Interviewer: The target is a GCN5-related N-acetyltransferase from Bacillota, with this sequence: MIIREIREDDAILFLDLQKTIEEETQFMLLESGERETAVAEKRKLIRAVLNRDNQTVFVVENNDGRLVGYLRALGGEYEKSRHTAYITMGVLQEFTGQGLGTRLLETLDEWAQHNGIHRLELIVMQPNKAAIGLYEKMGYEIEGTKRDSLFIDGVYVDEYYMGKLLPKS

The starting design is a 70-residue minibinder: SEEEFFQKLFEGMTPTRRGTLLLLYEAFKNSESADAKRIIELHQQIAGSSDQDEKDRLYDQVVDVYERMQ

Modelled complex:
Amino acid sequence: MIIREIREDDAILFLDLQKTIEEETQFMLLESGERETAVAEKRKLIRAVLNRDNQTVFVVENNDGRLVGYLRALGGEYEKSRHTAYITMGVLQEFTGQGLGTRLLETLDEWAQHNGIHRLELIVMQPNKAAIGLYEKMGYEIEGTKRDSLFIDGVYVDEYYMGKLLPKS
Amino acid sequence: SEEEFFQKLFEGMTPTRRGTLLLLYEAFKNSESADAKRIIELHQQIAGSSDQDEKDRLYDQVVDVYERMQ
């Protein structure tokens, strides 16, 4: 398996990857079927992300050309916040427990240092103990609780704000 | 054989294009819709071609049909 930056030509595979992860777990924000993005729109979104130097998407490519995981880093829009990147990550259930999340976050750290990112940040559902454990291992810290921000299967669910500061280059 | 079909289908394709062709073949191989049948027909034409420029044009048509279905 290789980790590489996304390309526009990945639009079909990437959209399918995102939809599949959303069907497999409740720990992604979108419910199964909520993602209604057309392939042409996804291609435009990929192009837009790659058009700024403080953001990107990494994908995990399997030997058969399948995408099995991703990490999206969206940079701060304004001059005062452009040193920040907001992270979304997902791995297909079949491929979890193989260290791909660690590899994606290591790739992110290297990219962030070369692209002027000082702060990495994310939000994670409190019940997602595996993801929280991974982020803590990689140097992220819980910075706050977003109480009752989600309603899932009849219960309110908290989210954590997590952040990591990288050394100044 | 199916193994031989995929071998010919994937010849000269980037990993991304192989993954895309495989995904769409599996999604539509049993579908009765006209667009699904067209996608499968295009896969068969790709596998039957030895001309890389033709295979590239046929691949673009697979993508165009699928995008129209969205």

Where is the site?

Designer: It spans two target helices, one carrying Asp9, Asp10, Ile12, Leu13 and Asp16, the other Val39, Ala40 and Arg43. Nearby strands and loops add Arg4, Arg7, Glu61 and Asp64 through Arg66. All the structures and binding outcomes we discuss are computed, not measured.

Interviewer: Each trial mutates the best binder so far, called the template. Take G19Q/L23I in helix 2. Gly19 grazes target Leu13 and the Asp64 loop, while Leu23 rests on target Leu13 and Asp16. Help, hindrance or neither?

Designer: A predicted hindrance. Gln19 presses against target Leu13, Gly65 and Arg66, but Ile23 only brushes Leu13. Glutamine may crowd the loop, or isoleucine's branching may spoil the fit.

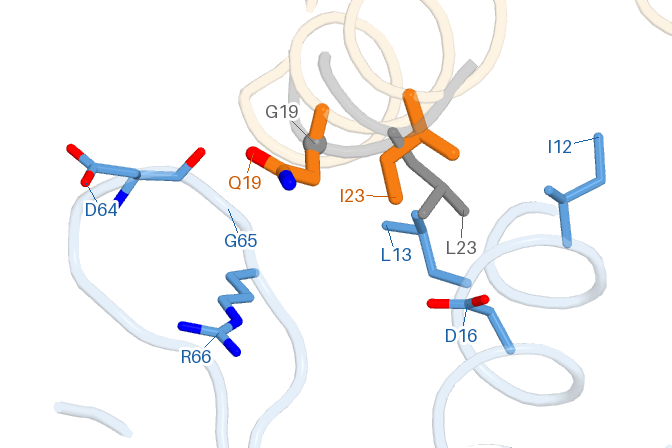
G19Q/L23I near target Leu13, Asp16, Gly65 and Arg66, with old side chains gray, new ones orange and target residues blue. Here and below, any dashes link polar atoms that lie close in one sampled model; the description keeps to bonds found in a majority of the models.

Interviewer: Binder Thr16 hydrogen-bonds to target Arg4, Arg7 and Asp10, and sits against Asp9 and Asp10. Does T16E make the binder less sticky?

Designer: Yes, far less in the prediction, which finds no reliable placement. The two target aspartates probably repel glutamate, despite the nearby arginines.

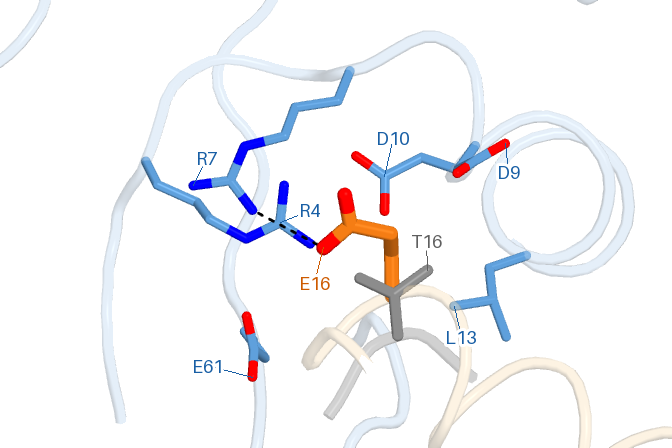
T16E beside target Arg4, Arg7, Asp9 and Asp10.

Interviewer: Binder Leu23 lies against target Leu13 and Asp16. Glu67, in binder helix 4, touches target Val39 and forms a salt bridge with Arg43. Tell me plainly whether L23R/E67V helps or harms.

Designer: It harms predicted binding badly, leaving no dependable complex. Losing a hydrophobic contact and a charge pair together may be too much.

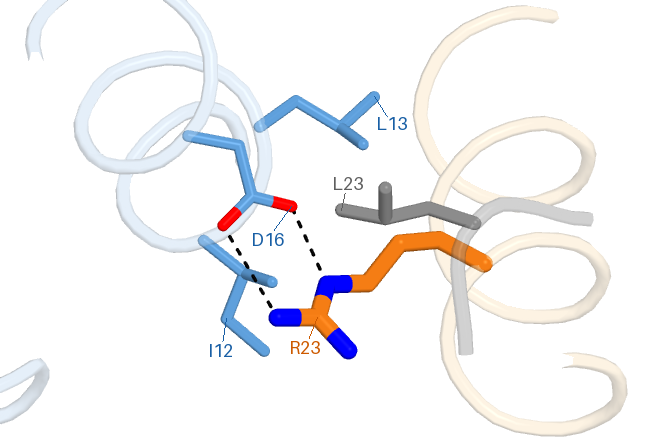
L23R beside target Ile12, Leu13 and Asp16.

Interviewer: Binder Glu26 has no stable target contact, while Tyr66 meets target Ile12 and Val39. If E26N/Y66V were the only difference, would binding remain the same?

Designer: No, it is predicted to increase, so both mutations enter the template. Val66 keeps only target Ile12, and binder Val63 loses its packing there. Those losses don't explain the gain. A smaller side chain may seat better, or removing a negative charge may suit this acidic site.

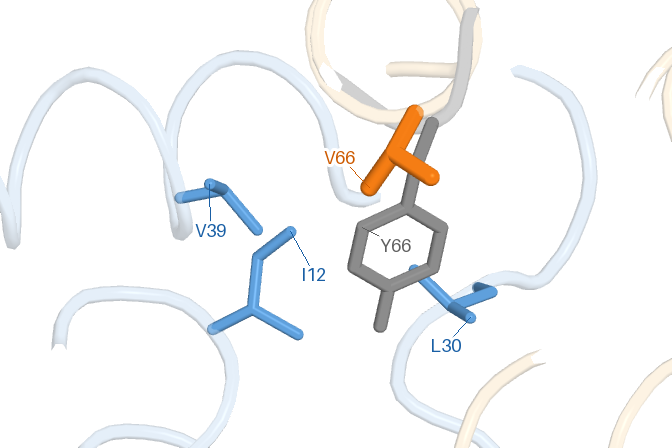
Y66V near target Ile12, Leu30 and Val39, with the old binder overlaid on the new pose.

Interviewer: Binder Arg18 skims target Asn63 and Asp64. Would you label R18E a gain, a loss or neutral?

Designer: A computed loss. Glu18 finds no lasting partner, although binder Gln70 picks up target Ala38. Reversing the charge probably turns attraction to target Asp64 into repulsion.

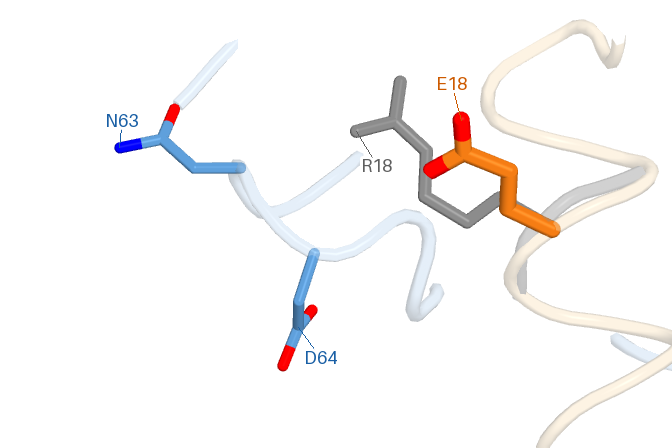
R18E beside target Asn63 and Asp64.

Interviewer: Binder Gly19 lightly touches target Leu13, Asp64 and Gly65, and binder Ala27 has no regular contact. Summarise the consequence of G19L/A27V.

Designer: Sharply reduced binding, as modelled. Leu19 meets target Leu13, Gly65 and Arg66, while binder Thr16 loses its hydrogen bonds to target Arg4 and Arg7 and its contact with Asp9. Leucine may wedge the helix away, though Val27 could contribute.

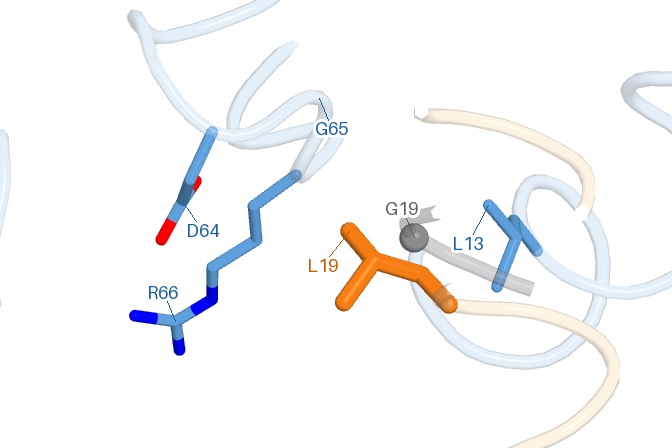
G19L beside target Leu13, Asp64, Gly65 and Arg66.

Interviewer: Binder Leu24 just reaches target Ile12, and binder Gln70 has no settled contact in this template. What is your verdict on L24I/Q70D?

Designer: A hindrance to predicted binding. Binder Ile24 and Val63 both settle against target Ile12, and Asp70 stays unengaged, so the contacts don't explain it. Perhaps aspartate is unwelcome near target Glu34 and Glu36, or isoleucine suits the helix less well.

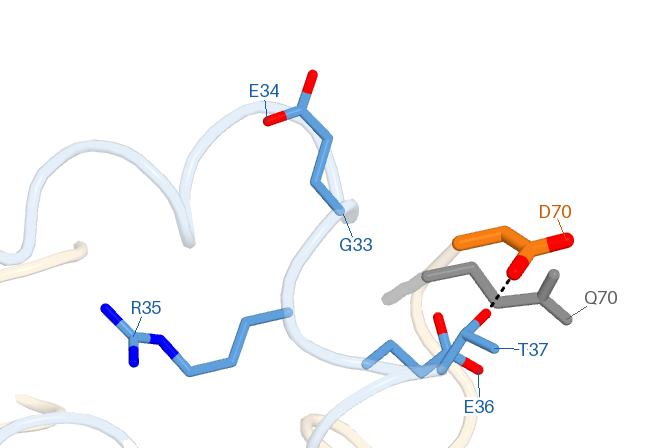
Q70D near target Glu34, Arg35 and Glu36.

Interviewer: Binder Pro15 brushes target Glu61, Asp64 and Gly65, while binder Glu67 holds target Val39 and Arg43. Is P15K/E67Q less sticky?

Designer: Yes, it is expected to be much less sticky, and no trustworthy pose emerges. Glutamine cannot keep the salt bridge, and replacing proline may disturb the start of helix 2. Either could be responsible.

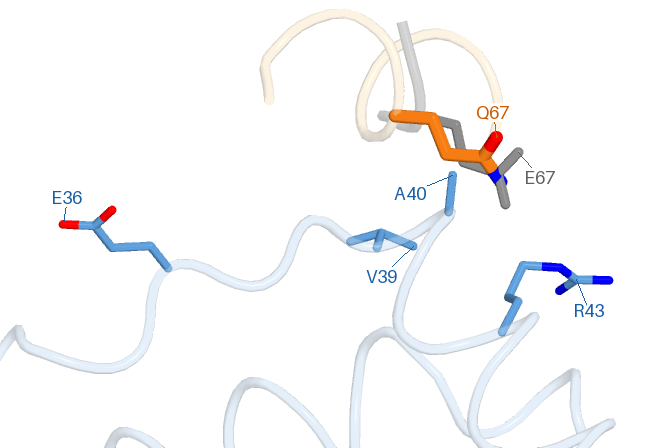
E67Q beside target Val39, Ala40 and Arg43.

Interviewer: G19E/E67V replaces the glycine grazing target Leu13 and the Asp64 loop, plus that same glutamate paired with target Arg43. Does it help or harm?

Designer: It harms modelled binding. Glu19 reaches target Leu13, Gly65 and Arg66, and Val67 touches target Val39 and Ala40 without a salt bridge. Binder Leu23 comes off target Leu13, and binder Val66 off target Ile12. Crowding and the missing charge pair are both plausible causes.

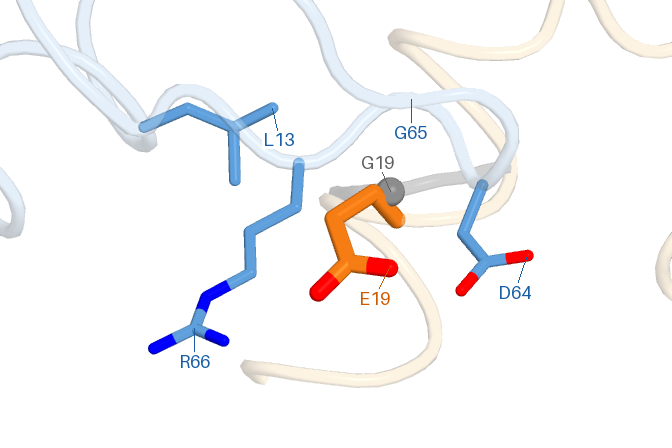
G19E beside target Leu13, Asp64, Gly65 and Arg66.

Interviewer: Binder Leu24 makes only glancing contact with target Ile12. With L24M alone, would binding stay the same?

Designer: No, it is predicted to decrease. Met24 rests on target Ile12, and binder Gln70 gains target Ala38, so contacts offer no explanation. Ordering a flexible methionine may cost more than it returns.

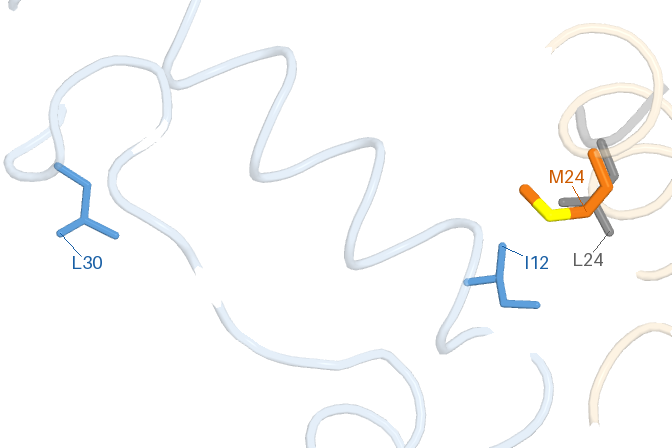
L24M near target Ile12 and Leu30.

Interviewer: Q70M replaces the binder's terminal glutamine, which lacks a consistent partner. Gain, loss or neutral?

Designer: A predicted loss, even though Met70 lies against target Ala38 and Val39. The cause is unclear, but packing at a mobile chain end may be worth little.

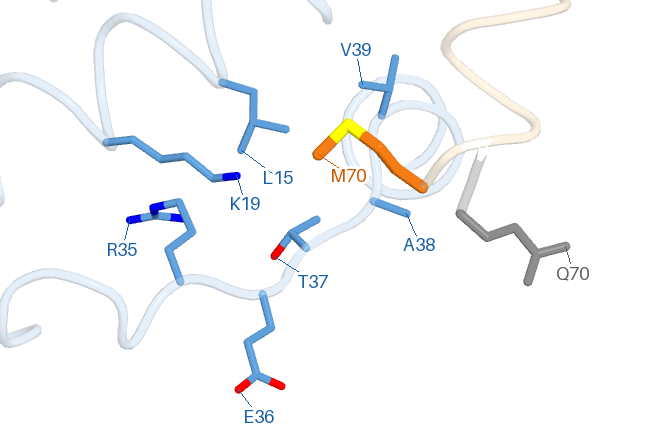
Q70M near target Glu36, Thr37, Ala38 and Val39.

Interviewer: Binder Thr16 hydrogen-bonds to target Arg4, Arg7 and Asp10, and binder Thr20 sits on target Ile12. How would you sum up T16N/T20I?

Designer: Greatly reduced predicted binding. Asn16 keeps only the bond to target Asp10, and Ile20 contacts target Leu13 instead of Ile12. Threonine's compact shape and hydroxyl may fit better at either position, or both.

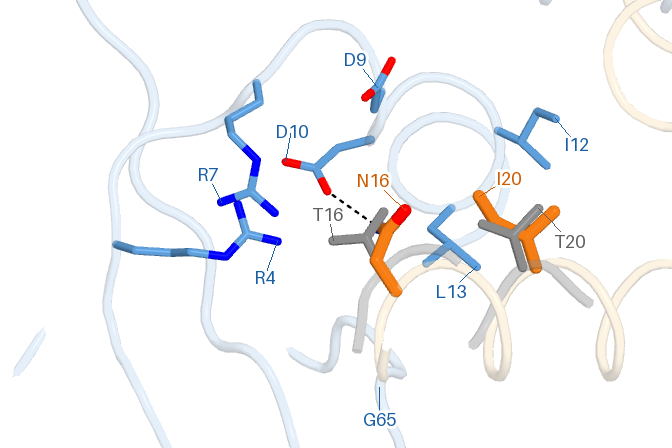
T16N/T20I among target Arg4, Arg7, Asp10, Ile12 and Leu13.

Interviewer: G19A adds a methyl group where glycine skims target Leu13, Asp64 and Gly65. A help, a hindrance or neither?

Designer: A help, by prediction, and it joins the template. Ala19 nestles against target Leu13 and Gly65. Binder Thr16 gives up hydrogen bonds to target Arg4 and Asp10 and contact with Asp9. The methyl probably compensates by filling a small gap and steadying the helix.

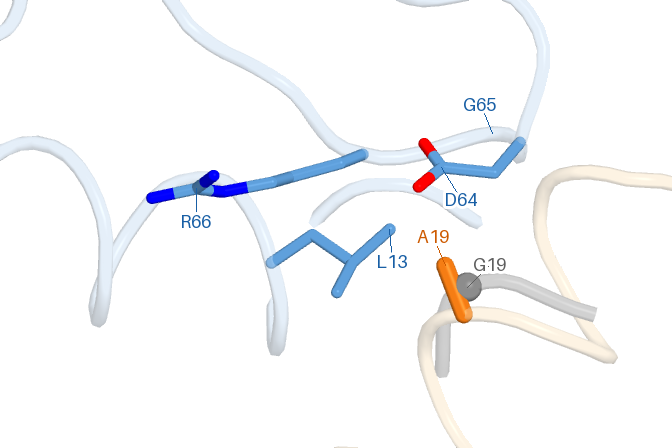
G19A beside target Leu13, Asp64, Gly65 and Arg66.

Interviewer: Neither Met13, in a binder loop, nor Gln52, in its helix 4, keeps contact with the target. Does M13L/Q52T make the binder less sticky?

Designer: No, it is predicted to be stickier, and both mutations carry forward. Neither new residue engages the target, so the effect is presumably indirect. Binder Arg17 now leans on target Asp9, and binder Gln70 hydrogen-bonds to the backbone of target Val39, while binder Val66 leaves target Ile12.

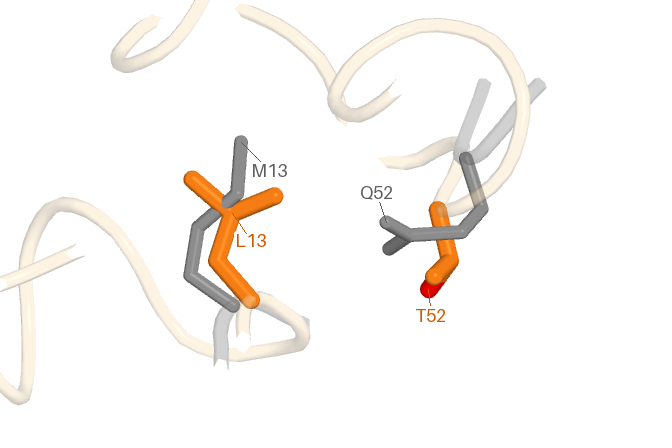
M13L/Q52T, with no target residue close enough to draw.

Interviewer: Binder Ala19 fits against target Leu13 and Gly65. Plainly, does A19L help or harm?

Designer: It harms computed binding. Leu19 extends to target Arg66 and binder Val66 gains target Val39, but binder Thr20 loses target Leu13. This single mutation suggests that the space suits a methyl group and little more.

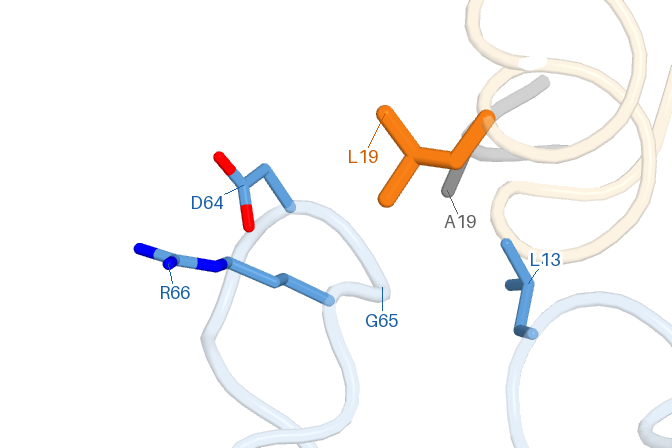
A19L beside target Leu13, Asp64, Gly65 and Arg66.

Interviewer: Binder Leu23 covers target Leu13 and Asp16, and binder Leu24 now rests on target Ile12. Would binding be unchanged with L23K/L24F?

Designer: No, it is expected to fall steeply, with no credible bound arrangement. Lysine could in principle pair with target Asp16, but may cover Leu13 poorly, and phenylalanine may be too bulky.

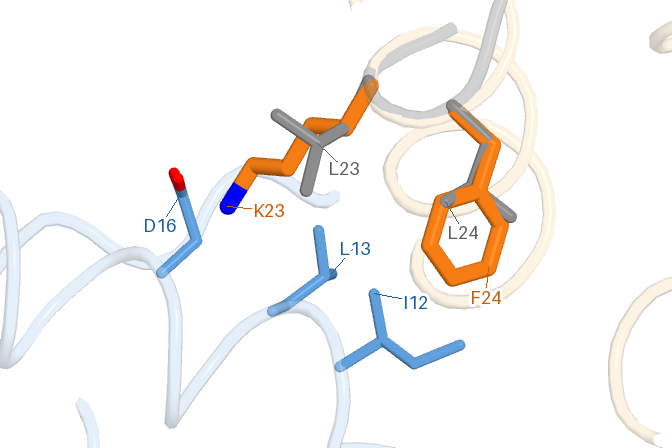
L23K/L24F near target Ile12, Leu13 and Asp16, with the variant overlaid on the earlier design's pose.

Interviewer: Binder Val63 grazes target Ile12 and Arg43. Binder Glu67 touches target Val39 and Ala40 and pairs with Arg43. How do you label V63F/E67W?

Designer: A large predicted loss. Phe63 contacts target Ile12, Val39 and Arg43, while Trp67 keeps only target Ala40. The rings apparently cannot make up for the salt bridge, and may also crowd the interface.

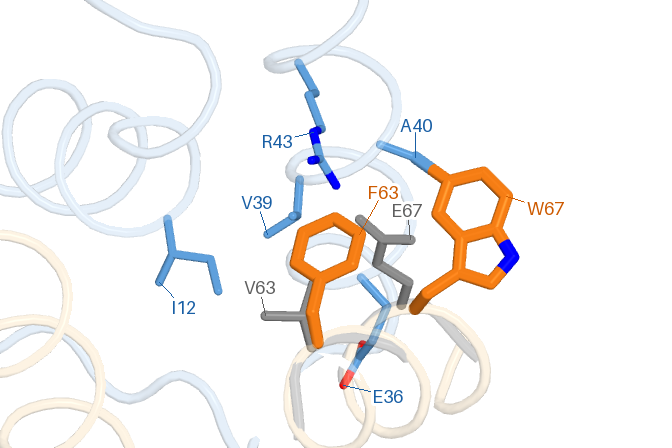
V63F/E67W near target Ile12, Val39, Ala40 and Arg43, with the old binder overlaid on the new pose.

Interviewer: Which design comes out best overall?

Designer: The one carrying M13L/G19A/E26N/Q52T/Y66V, predicted to bind far better than the start, with a confidently modelled interface. Its sequence is: SEEEFFQKLFEGLTPTRRATLLLLYNAFKNSESADAKRIIELHQQIAGSSDTDEKDRLYDQVVDVVERMQ

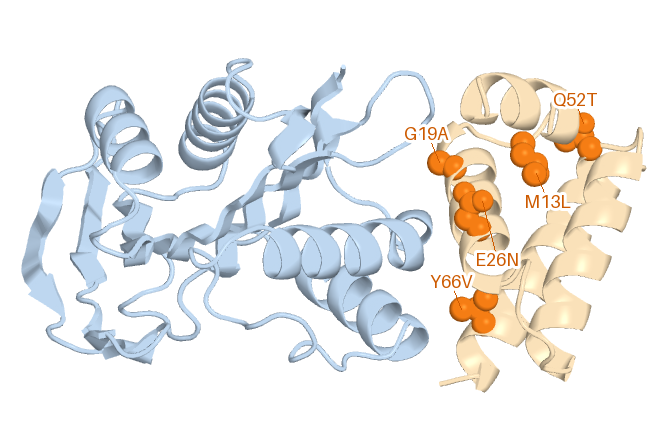
The final complex, with the target pale blue, the binder pale orange and side chains that differ from the start as orange spheres.

Interviewer: So what does this target want from a binder?

Designer: The predictions favor a close fit of binder helix 2 over target Ile12 and Leu13: alanine at 19, threonine at 20 and leucines at 23 and 24. Beside that patch, they favor compact Thr16 against target Asp10, with binder Arg17 forming a salt bridge to target Asp9 and binder Arg18 kept near target Asp64.

On helix 4, they favor Glu67 paired with target Arg43, although every replacement of it comes with another mutation. Just beyond, binder Gln70 supplies a hydrogen bond to the backbone of target Val39. E26N/Y66V and M13L/Q52T earn their places only as pairs.

They disfavor acidic side chains at binder positions 16 and 18, bulk beyond alanine at 19 and, on paired evidence, positive charge at 23 or large rings at 24, 63 and 67. Added hydrophobic contact often accompanies weaker predicted binding here, so the predictions favor matching each side chain's size and charge to its surroundings.